The binder covers a patch on a heme binding protein from Gammaproteobacteria, where a helical stretch bearing methionine and leucine side chains meets neighbouring loops and strands. The surface is largely nonpolar, with some polar and charged residues among the hydrophobic ones. All structures and binding effects described here come from computation, and none has been measured.

Target sequence: MSQIDQEKLEELQESLSKLQNSRKTLLLSTVTSEGFPEISYAPYVRNESGQFFIFISELASHTQNIMNTAKASVMFINEESESRNLFARERLIYQCSSIEVDNESDLYHTQLDAMEAEFGNMISMLRTLKDFHLFCLEPERGSYVVGFGKAYDVDPVSGTLIHIDEEKLKQGKG

Starting binder sequence: SPILLRLADELEEALENRDYDRASETLIQIVAEVNANNYSDRQHKALPKLVFMTLEGGDRAYLEEFKREFAQ

Structure prediction before any mutation:
């Protein structure tokens, strides 16, 4: 990789990090037991292993969907006002598996402490309710898109960009 | 419970006025009051529905159910 290509990759990495780190909520895609897609959102924290954690009520349909399928996708997308061309909005997408975190585990308390530090007394209150459950979303595949024909694979653990072969994109494997 | 009925009215007013900071503070007070007292299982089941309505924009019937369950 040339010096210029390395500098460009570092700039893209900074843009990806900014997109995710400036957002305290993620867009969430789930599927009903009948196979119907649903879109929602949730506040989240992400740990150093790249796992996302969301704290959601069993009364909500996305919670039931995640319990039933153990799968979800998450998206971070720039604002329309920040896009020079609405057909080329900057976005970061992860395909995730999901597991409910046992409320007696150290992981449960550690991640809810992190959520409480980030979001405050709303999390403190929700932690007292029996209908709220913590889910770990483990990313298995990541994609970062920044303009026409510029899609990059993302290492789901590190969050770092991997250059995509443009030939593979043209074959529609995507 | 006169305290919980007053807080429910305050929550309703905050939501009507789109005062979401006030709604959040009031909801936190409601949950704290319910958790601090010995209420029935039926009354405790009304609390998650009120929280869900507040956060997700659910059926206002949950607010009326809460008021009924805590009116004694």
């Amino acid at each position: 990789m040339s010096q210029i290509d390395q500098e460009k990759l570092e700039e893209l990495q900074e843009s990806l990090s900014k997109l995710q780190n400036s957002r305290k909520t993620l867009l969430l895609s789930t599927v009903t037991s009948e196979g119907f897609p649903e879109i929602s959102y949730a506040p989240y924290v992400r740990n150093e292993s790249g796992q996302f954690f969301i704290f959601i009520s069993e009364l909500a349909s996305h919670t039931q969907n995640i319990m039933n399928t153990a799968k979800a996708s998450v998206m971070f997308i720039n604002e329309e006002s920040e896009s020079r061309n609405l057909f080329a909005r900057e976005r970061l997408i992860y395909q995730c598996s999901s597991i409910e975190v046992d409320n007696e585990s150290d992981l449960y308390h550690t991640q809810l402490d992190a959520m409480e530090a980030e979001f405050g007394n709303m999390i403190s209150m929700l932690r007292t309710l029996k209908d709220f459950h913590l889910f770990c979303l483990e990313p298995e595949r990541g994609s970062y898109v920044v303009g026409f024909g510029k899609a990059y694979d993302v290492d789901p653990v590190s969050g770092t960009l991997i250059h995509i072969d443009e030939e593979k994109l043209k074959q529609g494997k995507g | 419970s006169p305290i919980l009925l007053r807080l429910a009215d305050e929550l309703e007013e905050a939501l009507e006025n789109r005062d979401y900071d006030r709604a959040s503070e009031t909801l936190i007070q409601i949950v704290a009051e319910v958790n601090a007292n010995n209420y029935s299982d039926r009354q405790h089941k009304a609390l998650p529905k009120l929280v869900f309505m507040t956060l997700e924009g659910g059926d206002r019937a949950y607010l009326e159910e809460f008021k009924r369950e805590f009116a004694q």

The starting design is a 72-residue minibinder that meets the target with its second and third helices. From the second, L27, I28 and V31 gather around target M125, I28 also reaches N121, and N35 forms a hydrogen bond with T128. From the third, L47 and V51 rest against target L129, P48 against D131, F52 against L59 and A60, and L55 against M122. Each candidate carries one binder substitution and is compared with the running best, initially this design.

The first candidate, L55F in the third helix, is predicted to bind worse. The leucine lies against target M122, and the phenylalanine keeps that contact while extending to L126. A rigid ring may fit less comfortably here despite covering more nonpolar surface. The starting design remains the running best.

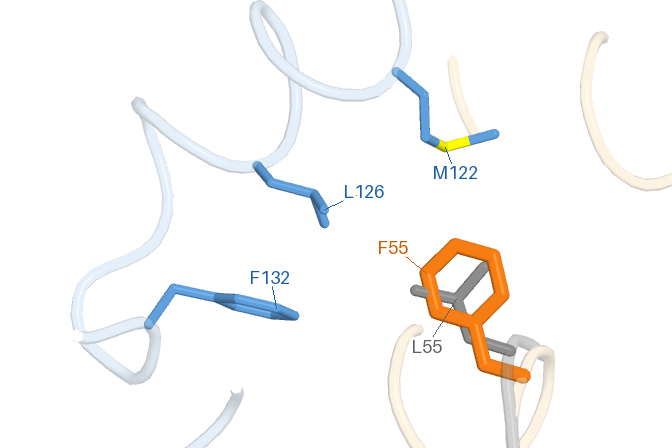
L55F near target M122, L126 and F132, with the old side chain gray, the new one orange and target residues blue. In every panel, a dashed line is a polar contact in that particular model; the text follows the consensus of the predictions, so the two can differ.

With K49Y, also in the third helix, computed binding goes up. The lysine only grazes target L59, whereas the tyrosine settles against it. An uncharged side chain is plausibly a better neighbour for this leucine than a charged one. The candidate becomes the running best.

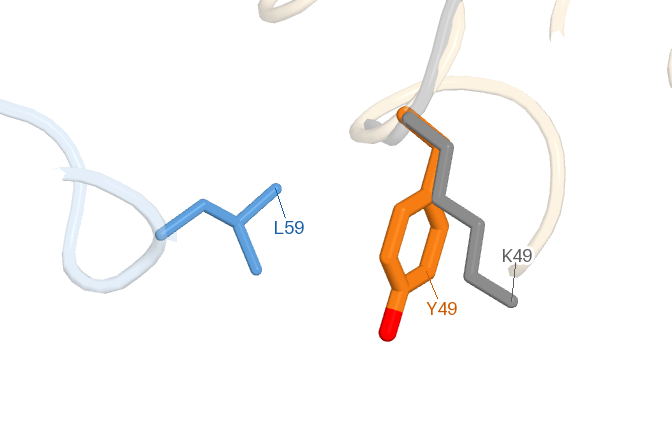
K49Y beside target L59.

I28Y, in the second helix, ranks worse. The tyrosine retains the isoleucine's contacts with target N121 and M125, adds M122, and forms a hydrogen bond to the M122 backbone. These gains do not explain the result, although the cost of accommodating a large ring and removing water from its hydroxyl could outweigh them. I28 is kept.

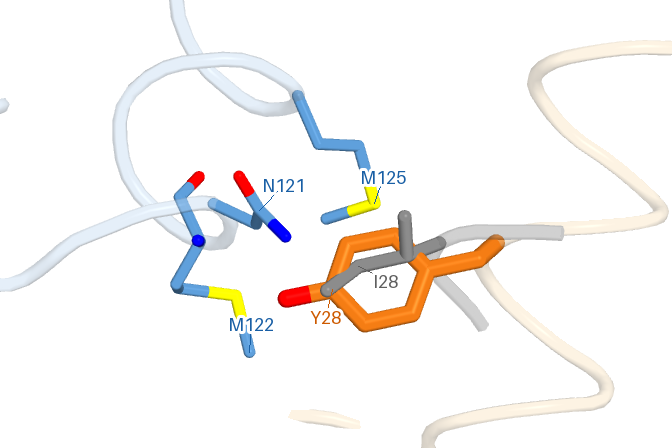
I28Y with target N121, M122 and M125.

The candidate carrying P48V is expected to be a stronger binder. Valine lies against target D131 just as proline does, and binder F52 gains a contact with target S57. Proline restricts the backbone and lacks an amide hydrogen, so replacing it may let the third helix seat itself more favorably. V48 joins Y49 in the running best.

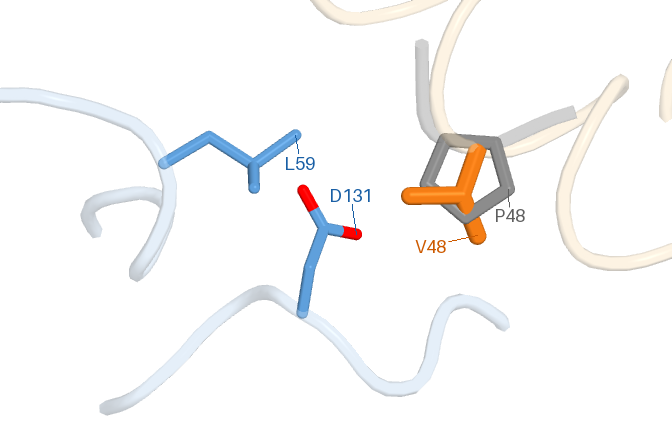
P48V near target L59 and D131.

K67R leaves computed binding about the same. The position lies in the fourth helix, where neither lysine nor arginine maintains contact with the target. An exchange that preserves charge away from the interface has little to act on, and it is not carried forward.

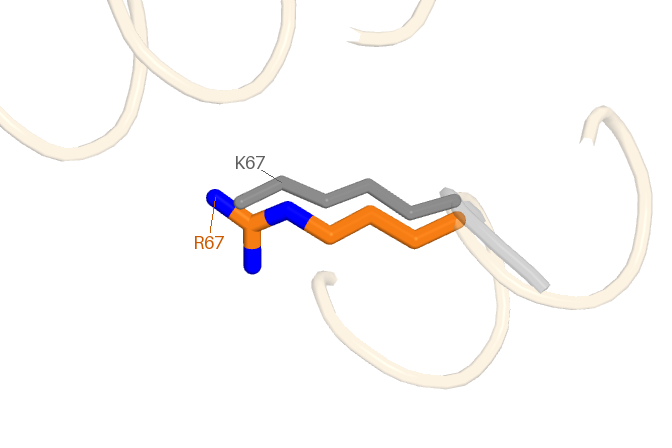
K67R, with no target residue close enough to be drawn.

V48Q is predicted to bind more tightly. The glutamine keeps the contact with target D131, and binder L47 regains a contact with L129 that is present in the starting design but has since lapsed. A polar amide probably suits the neighbouring aspartate better than valine does, though no hydrogen bond between them is evident. Glutamine also favors helices more than either valine or proline. The running best now carries Q48 and Y49.

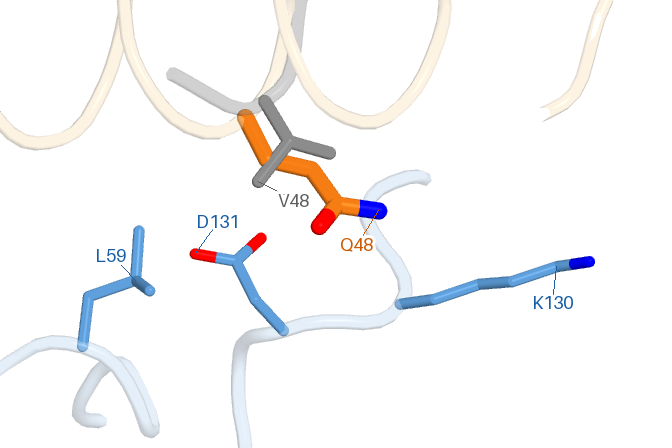
V48Q with target L59, K130 and D131.

N38G ranks about level with the running best. Neither the asparagine nor the glycine in this binder loop engages the target consistently, and any added flexibility has no apparent effect. N38 stays.

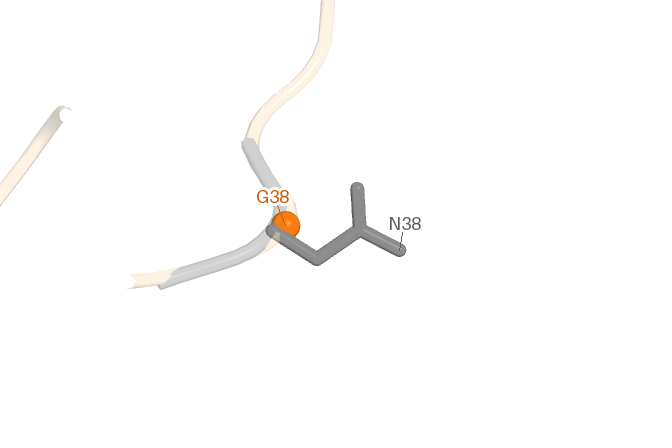
N38G, which has no target residue near enough to show.

For L55I, predicted binding is essentially unchanged. In the current running best, L55 only skims target L126 and F132, and the isoleucine similarly skims M122 and L126. Binder S24 and I28 both gain contact with M122, without evident benefit. The position seems to accept an aliphatic side chain of leucine's size more readily than phenylalanine, and L55 is retained.

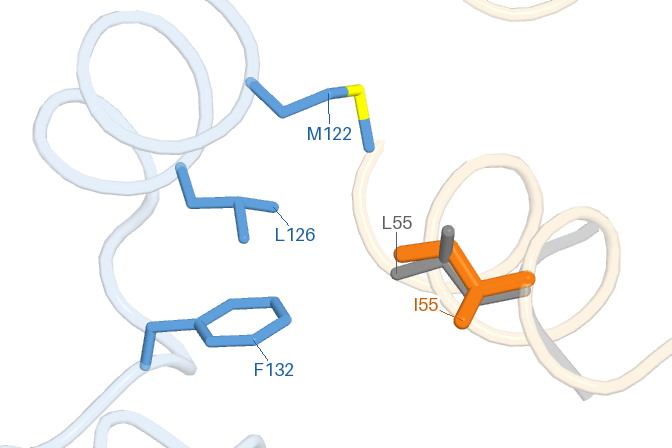
L55I near target M122, L126 and F132.

V51Y, in the third helix, ranks far worse. The valine sits against target M125 and L129, in the middle of the nonpolar patch. With tyrosine, the prediction yields no reliable placement of the binder, so its contacts cannot be interpreted. The ring is probably too large for the space, and the substitution is dropped.

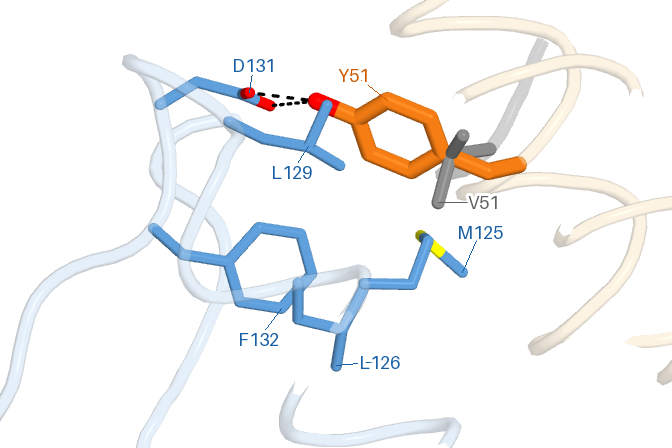
V51Y among target M125, L126, L129, D131 and F132.

With V51M, computed binding goes down sharply. Methionine still touches target M125 and L129, but its neighbours rearrange: binder V31 gains L129 while L27 loses M125. Together with the tyrosine result, this suggests that position 51 needs a compact side chain, and that hydrophobicity alone is insufficient. The valine stays.

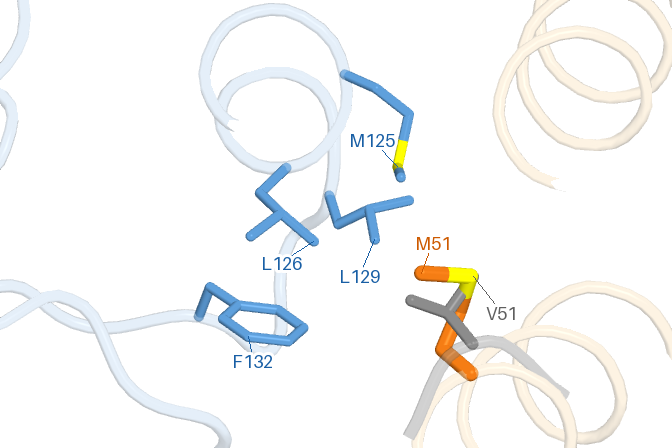
V51M among target M125, L126, L129 and F132.

V31T, in the second helix, is predicted to bind about as well as the running best. Threonine has nearly the shape of valine and preserves the contact with target M125, while binder I28 picks up M122. Shape may matter more here than a fully nonpolar surface. With no clear gain, V31 is kept.

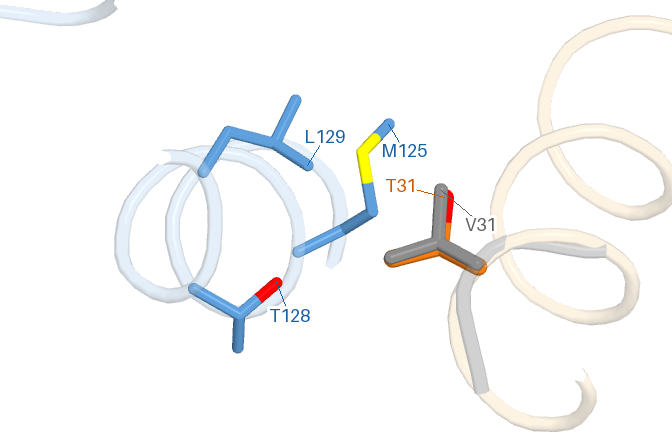
V31T near target M125, T128 and L129.

Y49I makes no clear difference to computed binding. In the running best, the tyrosine now only brushes target L59, and isoleucine does likewise, while binder L47 loses its contact with L129. An aromatic ring appears unnecessary at this position, but the running best is unchanged.

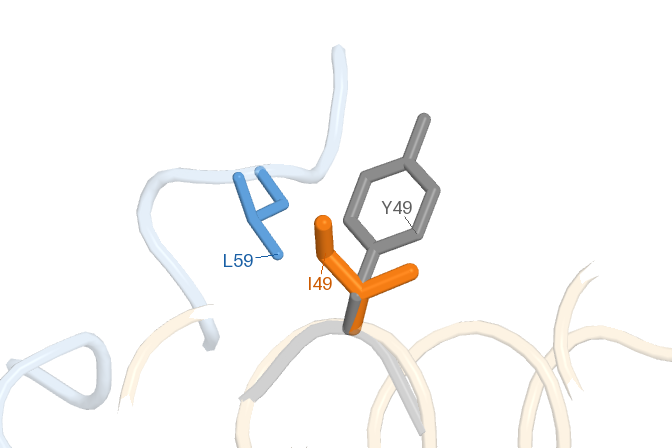
Y49I beside target L59.

The Y49D candidate is expected to be a weaker binder. Aspartate also touches target L59 only lightly, and L47 again loses L129. Because the same loss accompanies isoleucine without penalty, it is unlikely to be the sole cause. Charge is a likelier explanation, since lysine too ranks below tyrosine here, and an aspartate might additionally be repelled by target D131. Y49 stays.

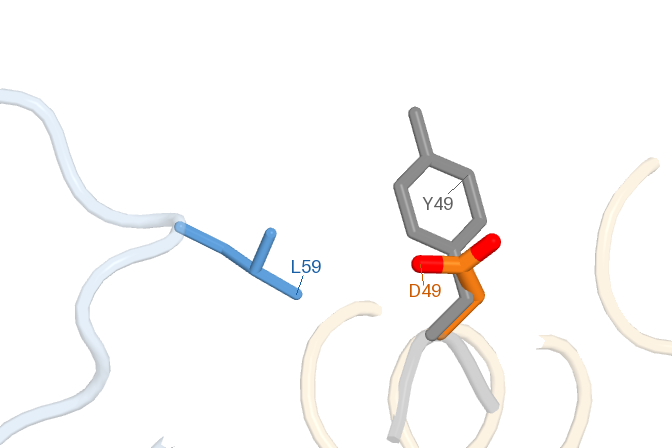
Y49D beside target L59.

Y49W ranks on a par with the running best. The larger ring makes fuller contact with target L59 than the tyrosine does, yet brings no predicted advantage. The extent of that contact seems to matter little, and tryptophan is not adopted.

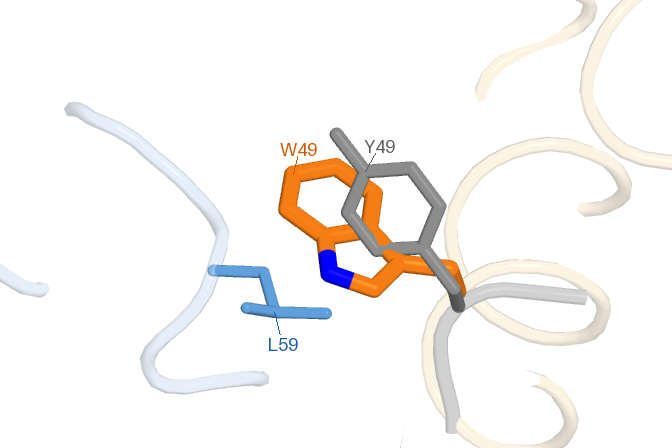
Y49W beside target L59.

N35T, in the second helix, is predicted to bind more weakly. The asparagine's hydrogen bond to target T128 gives way to a marginal contact. Threonine can form hydrogen bonds, but its shorter side chain probably cannot place the hydroxyl where the asparagine places its amide. N35 is retained.

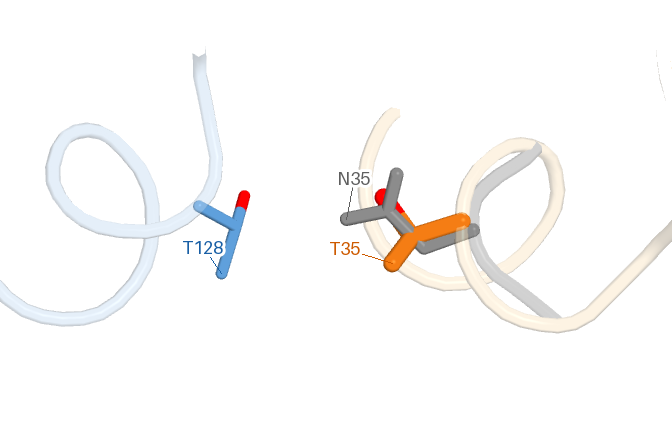
N35T beside target T128.

With Y49F, computed binding holds roughly steady. Phenylalanine keeps the same light touch on target L59, which suggests that the tyrosine hydroxyl contributes little. The running best keeps its tyrosine.

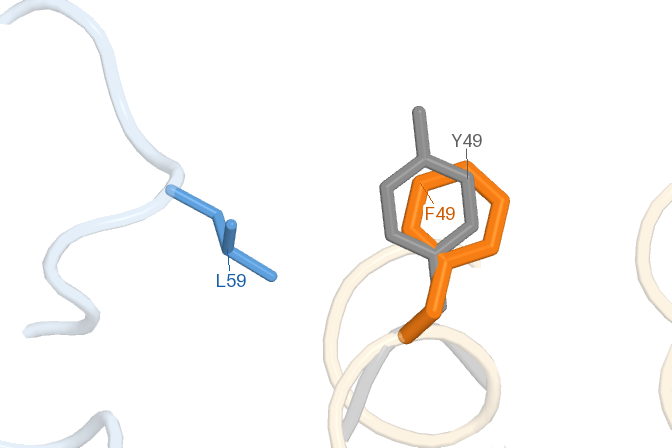
Y49F beside target L59.

L27F, in the second helix, is predicted to bind much worse. The leucine rests on target M125, whereas the phenylalanine lies against M122 instead. The disturbance spreads to the third helix, where binder V51 trades M125 for F132 and L47 loses L129. The ring appears to disrupt the way both helices fit around M125, and the leucine is kept.

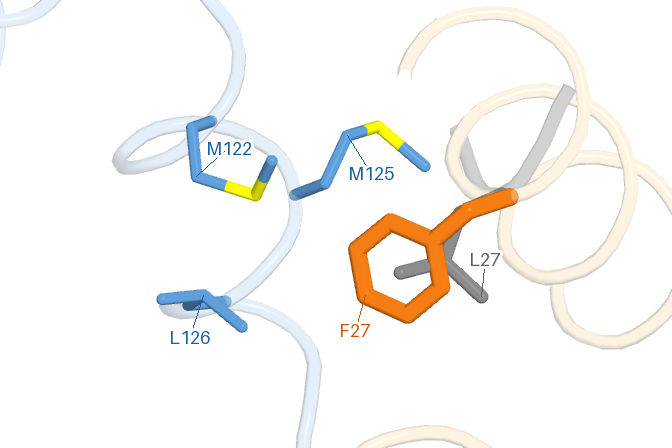
L27F near target M122, M125 and L126.

Y49V is expected to bind much like the running best. Valine, like tyrosine, makes only glancing contact with target L59. Even a small nonpolar residue serves here, consistent with the idea that absence of charge matters more than size. The substitution is not carried forward.

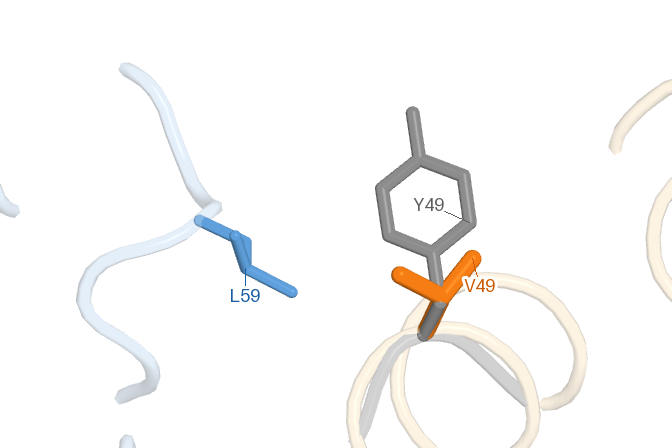
Y49V beside target L59.

The best design overall is therefore the V48Q candidate, which differs from the start by P48Q and K49Y. It ranks far better than the starting design, and its interface is predicted with confidence.

Final binder sequence: SPILLRLADELEEALENRDYDRASETLIQIVAEVNANNYSDRQHKALQYLVFMTLEGGDRAYLEEFKREFAQ

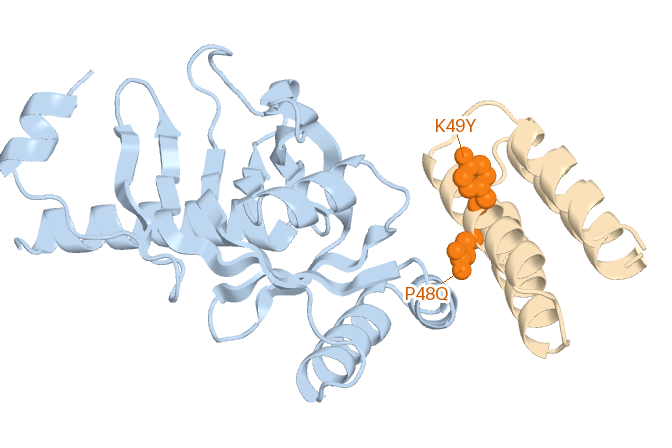
The final complex, with the target pale blue, the binder pale orange and the side chains that differ from the start as orange spheres.

Against this target, the predictions favor modest aliphatic side chains around M125 and L129, supplied by binder L27, I28, V31, L47 and V51. Valine at 51 and leucine at 27 appear especially sensitive to enlargement, while position 31 tolerates the similarly shaped threonine. Binder F52 covers target L59 and A60 in the final design, although no substitution tests its importance.

Around this core, the predictions favor asparagine at 35 for its hydrogen bond to target T128, glutamine over valine or proline at 48 beside D131, and an uncharged aliphatic or aromatic residue at 49 beside L59. They disfavor lysine or aspartate at 49, methionine at 51, and the aromatic rings tried at 27, 28, 51 and 55, even where a ring adds contacts.